# Nanobody substitutions against a DUF4878 protein

The target is a DUF4878 domain-containing protein from Flavobacterium.

Target sequence: MKQLKLAALALVLSLSLSSCSGNGPEDTAKKFIEYTNQGKFSKAKELSTDKTAAMLGMAEGFAQGKMEEMKEKNKDVKVEITSSEVNEDKATVKFKLTGGENTSGSENQLNLVKVDGEWKVDMNKEGAR

Starting nanobody, numbered sequentially: DVQLVESGGGLVQPGGSLRLSCAASGRTFSTNPMGWFRQAPGKEREFVVAIDWDGETNDAVSLEGRFTISRDNAKNTVYLQINSLRPEDTAVYYCASLDYDFDTDPNFAKLRAYWGQGTLVTVSS

Backbone model:
């Protein structure tokens, strides 16, 4: 009868993760946190949905008397991406903040949505609560 | 549920004055900053003035002197006095509050913001 035959299937592993840096949800999330810590709210708004940009405008207004102290406290903060999950046009990016005076090292997350082919931070669908 | 409800908007003549109120409910805001923003037709919402928990105020430099915020923590209410009204002050005025600790974690992902529905101020001759 027929011989047992083990077929070695060579799997072609593609390791090109071209969306992991530059334009992916992880890079967008990292830049958003960096820009807000640097007081660069205009740049952070560009990475955000309209609703999140309005929240940043509120935060910028309330921070006016505290802006220079905030930037000094945050100058050494680093963003370390720990994981991300992408489901169609939505993403969740998990990260830690390290360095700086007030970082805890605890894991945090940002939610993102893809709008017109670009990832945008979508912080709070309940922002008007 | 938390609500911020603005009132006091309306039609006024140039040079007039108006007092807006923002009644908060669902929680107290005595330990939070409160503030006013406005959005003119076709423009982005812009910061007007804020008052911190300790009564210190900050206003937009371009509006200096015409917009005064105050708060009454016993009524969980904040006020905006607008003096010397000009046509360019025509906008929807929004009450706002921010629940975020700038001192403990430099992570704006934790920011919570509260907006009201807005009250319309129209300045025309």
């Amino acid at each position: 009868m027929k011989q047992l035959k083990l077929a070695a299937l060579a799997l072609v592993l593609s390791l090109s993760l071209s969306s992991c840096s530059g334009n992916g949800p992880e890079d967008t999330a990292k830049k958003f946190i960096e820009y807000t810590n640097q007081g660069k709210f205009s740049k952070a708004k560009e990475l955000s949905t309209d609703k999140t940009a309005a929240m940043l405008g509120m935060a910028e207004g309330f921070a006016q008397g505290k802006m220079e102290e905030m930037k000094e406290k945050n100058k050494d903060v680093k963003v370390e991406i720990t994981s991300s999950e992408v489901n169609e046009d939505k993403a969740t990016v998990k990260f830690k903040l390290t360095g700086g005076e007030n970082t805890s090292g605890s894991e945090n997350q940002l939610n993102l949505v893809k709008v017109d082919g670009e990832w945008k931070v979508d912080m709070n669908k309940e922002g008007a609560r | 549920d938390v609500q911020l409800v603005e009132s006091g908007g309306g039609l006024v003549q140039p040079g007039g004055s108006l007092r807006l109120s923002c009644a908060a409910s669902g929680r107290t805001f005595s330990t939070n900053p409160m503030g006013w923003f406005r959005q003119a037709p076709g423009k982005e919402r812009e910061f007007v003035v804020a008052i911190d928990w300790d009564g210190e105020t900050n206003d937009a430099v371009s509006l200096e002197g015409r917009f005064t915020i105050s708060r009454d923590n016993a009524k969980n209410t904040v006020y905006l006095q607008i003096n010397s009204l000009r046509p360019e002050d025509t906008a929807v005025y929004y009450c706002a509050s921010l629940d975020y600790d700038f001192d403990t974690d430099p992570n704006f992902a934790k920011l919570r913001a509260y907006w009201g529905q807005g009250t319309l101020v129209t300045v025309s001759s």

All structures and binding changes here are computed predictions, not experimental observations.

## 1. M34T and G35L

The starting nanobody is our first template. Its CDR1 residues M34 and G35 only graze target F62. When it comes to M34T with G35L, predicted binding gets worse.

L35 packs against target M58 and F62, but the pose shifts and binder A96 and L98 lose target M58. Added bulk may displace existing packing.

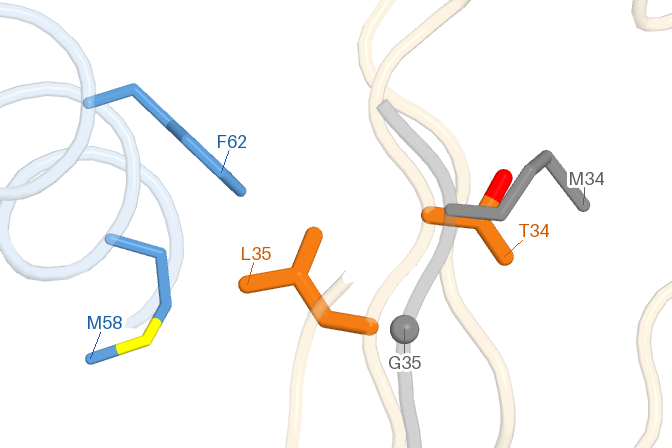
G35L and M34T near target M58 and F62, with old side chains gray, new ones orange and target residues blue. Dashes in these pictures mark polar contacts in a single prediction; the text counts only contacts that most of the models share.

## 2. G35E and D105R

Binder G35 brushes target F62, while D105 in CDR3 has no steady contact. Set against the template, the G35E/D105R mutant is predicted to bind less well.

No reliable pose emerges. A charge beside the target's phenylalanine could be costly, but either substitution may be responsible.

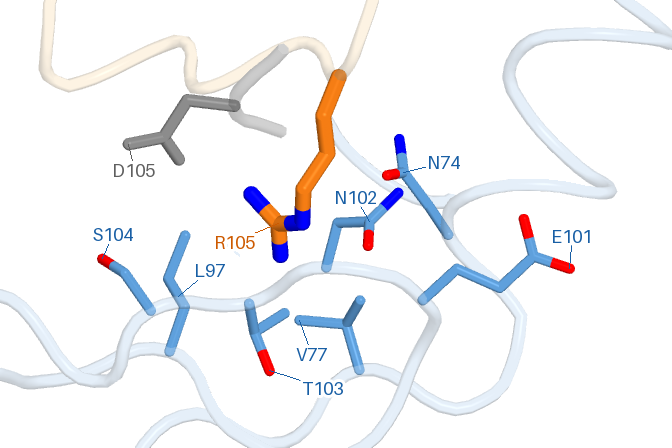
D105R with target N74, V77, L97 and E101 to S104.

## 3. M34T and A50V

Binder M34 grazes target F62, and A50 in CDR2 packs against it. With M34T and A50V, the binder is expected to hold the target less tightly.

V50 meets target M58 instead, and binder P106 loses its backbone hydrogen bond to target N37. Valine may crowd the interface, though M34T could also contribute.

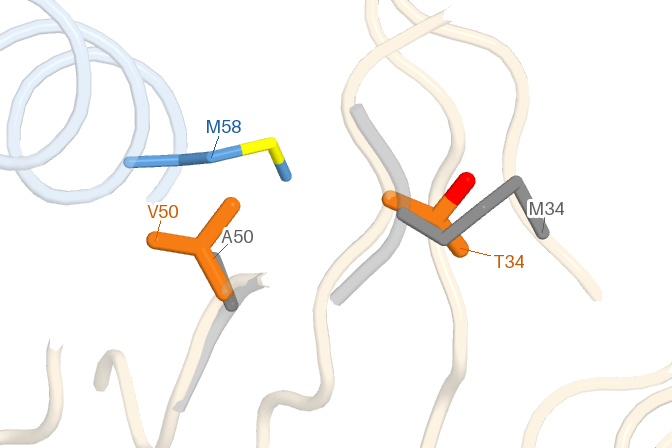
A50V and M34T with target M58.

## 4. K110E and A113I

In CDR3, K110 lightly touches target N108, and A113 rests on target M55 and M58. Evaluated together, K110E and A113I give far weaker predicted binding than the template.

The pose is uncertain, so contacts cannot tell us whether charge reversal or the branched isoleucine is responsible.

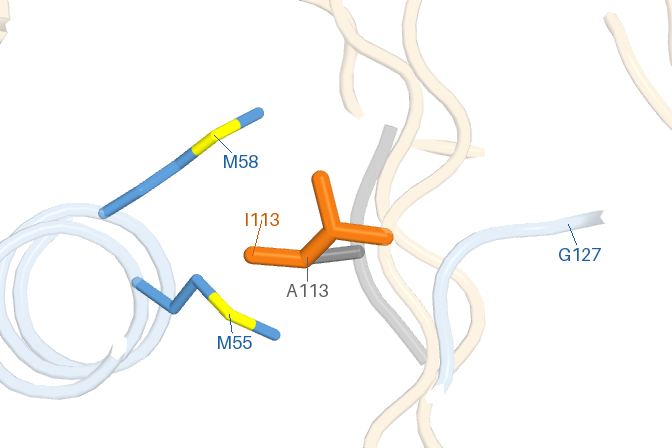
A113I with target M55, M58 and G127.

## 5. G35W and S97L

Binder G35 skims target F62, and S97 in CDR3 skims target M58 and F62. For G35W with S97L, predicted binding moves downward.

W35 reaches target M55 and M58, while L97 makes no steady contact. Again the pose shifts and binder A96 and L98 lose target M58, suggesting that position 35 has little room.

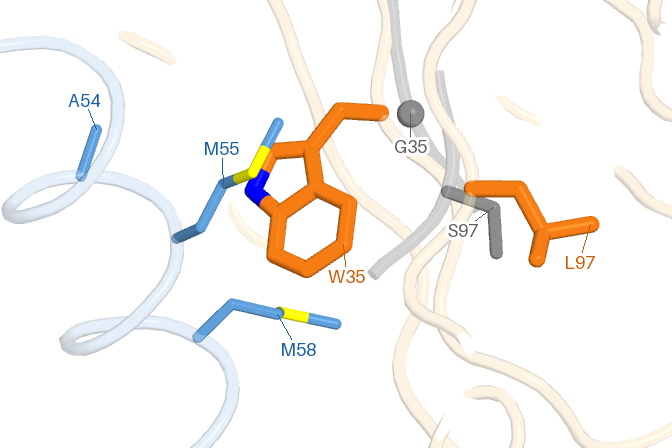
G35W and S97L with target A54, M55 and M58.

## 6. F108Q and A113S

In CDR3, F108 packs against target T36, F41 and M70, and A113 against target M55 and M58. Under F108Q and A113S, modelled binding is far worse.

No dependable pose is found. Both substitutions put polar groups at largely hydrophobic contacts, plausibly weakening them.

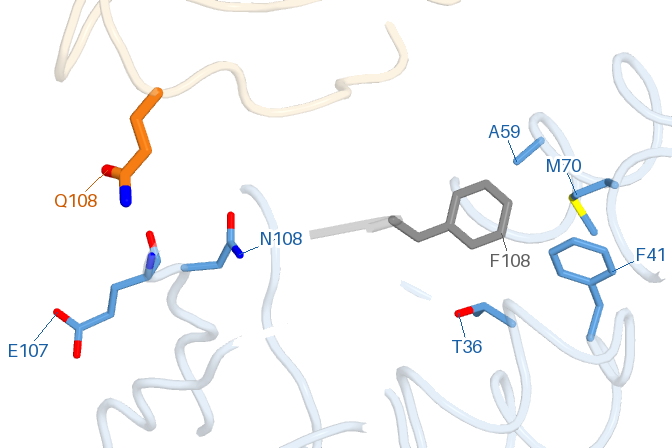
F108Q with target T36, F41, A59, M70, E107 and N108.

## 7. P33S and F108P

P33 in CDR1 lies against target F62, and binder F108 against target T36, F41 and M70. When it comes to P33S with F108P, predicted binding gets far better. This mutant becomes the template.

S33 keeps the F62 contact. P108 packs against target F32, I33 and T36, and binder L111 gains target A59. Proline's compact, rigid ring may seat the loop better, although serine's share is unknown.

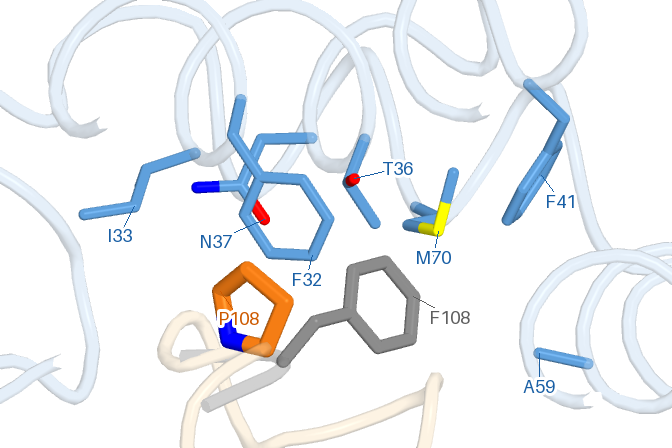
F108P with target F32, I33, T36, N37, F41, A59 and M70.

## 8. D52Y and N58H

In CDR2, D52 forms a salt bridge with target K66, while N58 brushes target G61, F62, Q64 and G65. Against the template, the D52Y/N58H mutant has superior predicted binding, and both substitutions carry forward.

Y52 packs against target F62, G65 and K66 and hydrogen-bonds to the backbone of F62 and G65. H58 packs against target Q64 and G65, and binder D54 takes over the salt bridge. The rings probably fit well where the target's glycine leaves its helix backbone exposed.

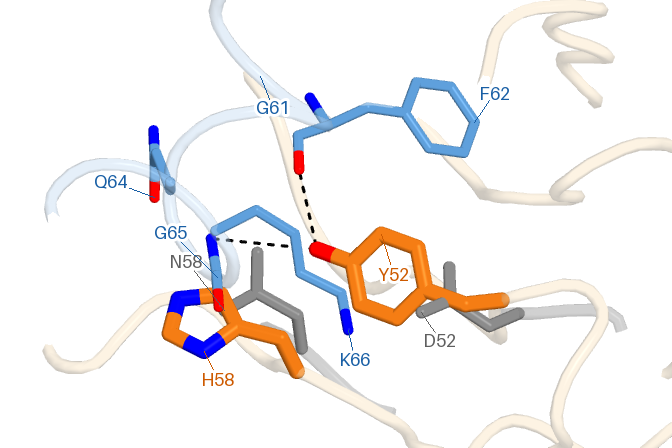
D52Y and N58H with target G61, F62, Q64, G65 and K66.

## 9. Y52E and Y114R

Binder Y52 engages target F62, G65 and K66, while Y114 in CDR3 grazes target M58, A128 and R129. With Y52E and Y114R, the binder is expected to hold on far less tightly.

E52 keeps only F62 packing, and binder D54 and E56 lose their salt bridges to target K66. R114 stays peripheral. An acid seems a poor replacement for tyrosine, though Y114R may contribute.

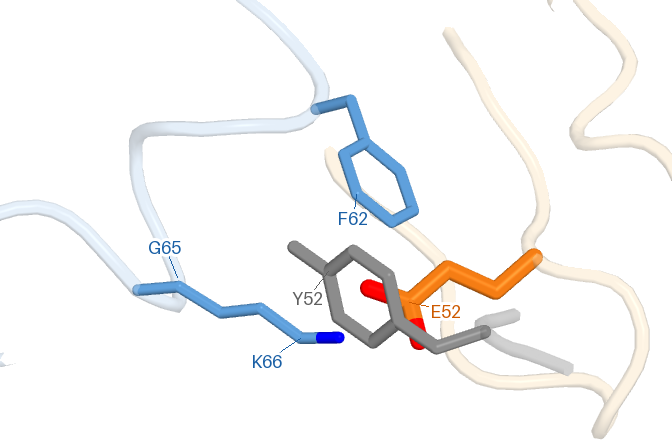
Y52E with target F62, G65 and K66.

## 10. D54A and Y114F

Binder D54 pairs with target K66, and Y114 lightly touches target M58, A128 and R129. Evaluated together, D54A and Y114F give about the same predicted binding as the template, which stays.

A54 loses the salt bridge, and F114 makes only glancing contacts. That bridge appears dispensable, perhaps because binder E56 also pairs with target K66.

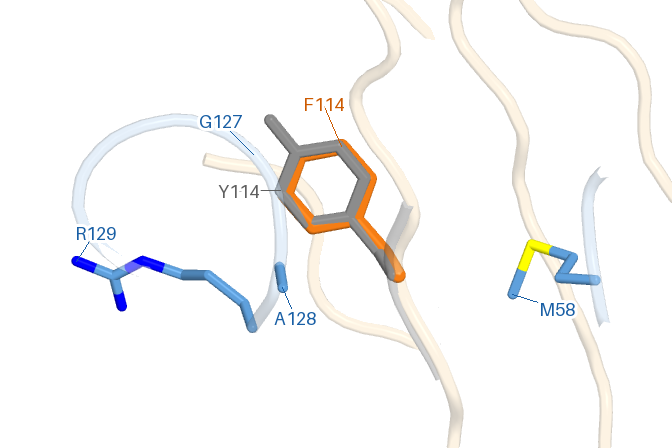
Y114F with target M58, G127, A128 and R129.

## 11. W53R and A113L

W53 in CDR2 has no steady contact, while binder A113 sits on target M55 and M58. For W53R with A113L, predicted binding moves upward, making this the template.

R53 also lacks steady contact. L113 spans target M55, M58, A59 and F62, and binder F102 gains target F41. Leucine probably fills this hydrophobic patch, though its effect is not isolated. Isoleucine fared poorly alongside K110E, so shape may matter too.

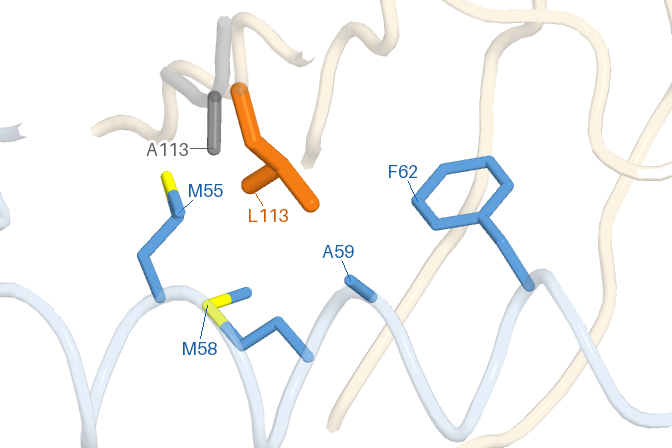
A113L with target M55, M58, A59 and F62.

## 12. S33G and G35A

Binder S33 packs against target F62, which G35 just brushes. Under S33G and G35A, modelled binding is far worse.

A35 now packs against F62, but G33 scarcely reaches it and binder A50 loses it. Even a methyl group at 35 may crowd the site, or glycine at 33 may loosen CDR1.

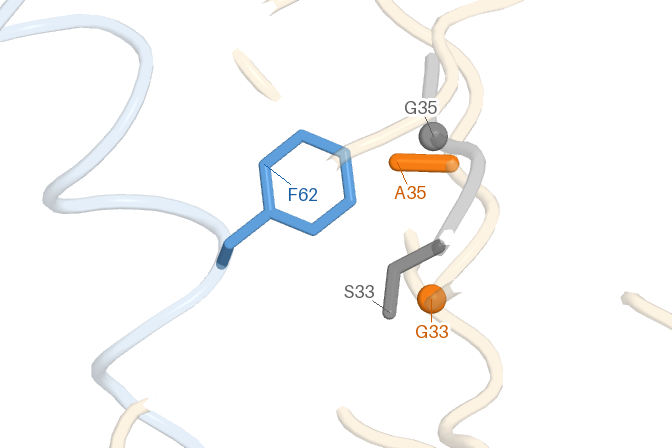
S33G and G35A with target F62.

## 13. Y100W and L111Y

In CDR3, Y100 grazes target N37, and L111 packs against target M55 and A59. When it comes to Y100W with L111Y, predicted binding gets far worse.

W100 skims target A59, and Y111 adds target M123 to leucine's contacts. However, binder F102 loses target F41, and binder D103 loses its salt bridge to target K66. The larger rings may disturb CDR3.

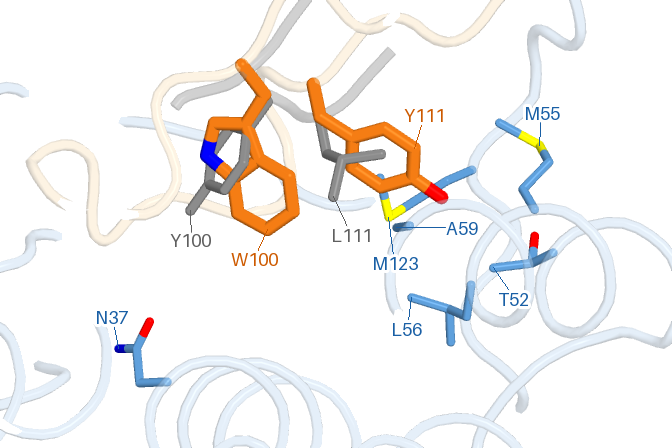
L111Y and Y100W with target N37, T52, M55, L56, A59 and M123.

## 14. N107F and L111D

N107 in CDR3 packs against target F95 and L97 and hydrogen-bonds to target N108. Binder L111 contacts target M55 and A59. Set against the template, the N107F/L111D mutant has far inferior predicted binding.

F107 packs against target F32, I33, T36 and F95 but lacks the hydrogen bond. D111 leaves the hydrophobic patch, which probably suits a charge poorly. Either loss could matter.

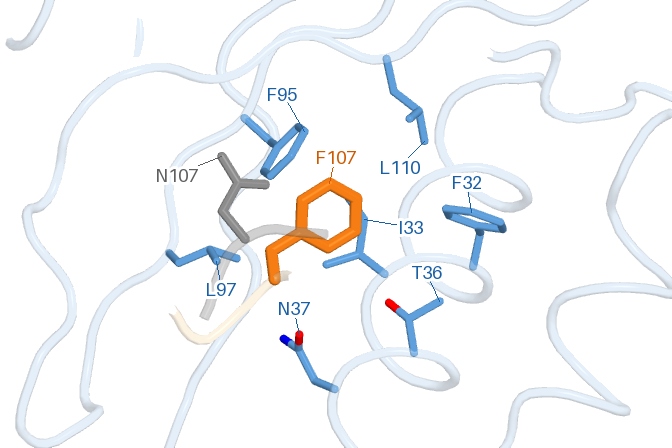
N107F with target F32, I33, T36, N37, F95, L97 and L110.

## 15. P108D and L113M

Binder P108 rests on target I33 and T36, and L113 on target M55, M58, A59 and F62. With P108D and L113M, the binder is expected to hold the target far less tightly.

The pose shifts, and D108 only brushes target S104 and S106. M113 loses F62 but gains a backbone hydrogen bond to target G127. As with glutamine, a polar residue at 108 may be costly, though neither was tested alone.

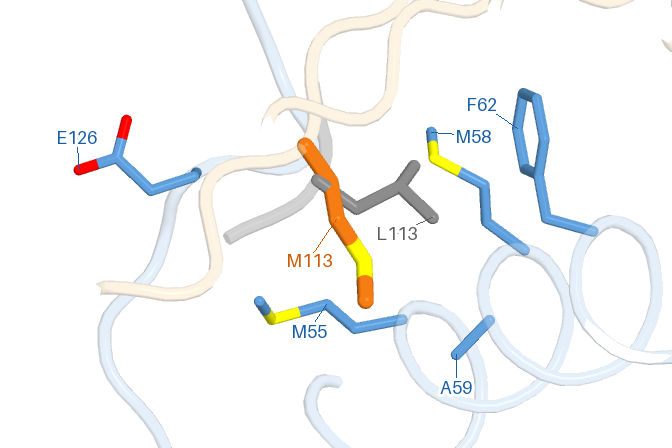
L113M with target M55, M58, A59, F62 and E126.

## 16. D54N and D103E

D54 in CDR2 and D103 in CDR3 both form salt bridges with target K66. Evaluated together, D54N and D103E leave predicted binding about level, and the template stays.

N54 loses its bridge, again apparently at little cost. E103 keeps its own and gains a backbone hydrogen bond with target K73, perhaps offset by approaching negatively charged target E69.

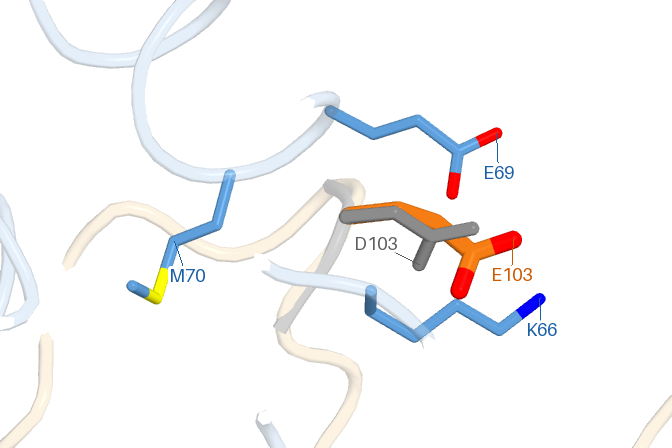
D103E with target K66, E69 and M70.

## What the target wants

The best design is mutant 11, carrying P33S, D52Y, W53R, N58H, F108P and A113L. It has a confidently modelled interface and far better predicted binding than the start.

Final sequence: DVQLVESGGGLVQPGGSLRLSCAASGRTFSTNSMGWFRQAPGKEREFVVAIYRDGETHDAVSLEGRFTISRDNAKNTVYLQINSLRPEDTAVYYCASLDYDFDTDPNPAKLRLYWGQGTLVTVSS

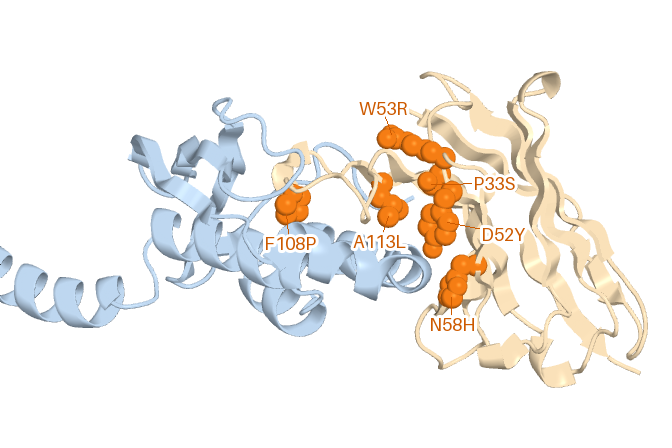
The final complex, with the target pale blue, the binder pale orange and substituted side chains as orange spheres.

The predictions favor hydrophobic coverage of target M55, M58, A59 and F62, supplied by binder F37, L98, F102, L111, L113 and W115. They favor small binder residues around target F62: S33, G35 and A50. Further along CDR3, compact P108 meets target I33 and T36, while binder P106 and N107 hydrogen-bond to target N37 and N108.

Around target G65, they favor rings that pack closely, binder Y52 and H58, with tyrosine also bonding to the backbone. Binder acids at 54, 56 and 103 surround target K66, although the one at 54 seems optional.

The predictions argue against enlarging binder G35, placing polar or charged side chains at 108, 111 or 113, and trading Y52 for an acid. Because substitutions came in pairs, these individual preferences remain inferences.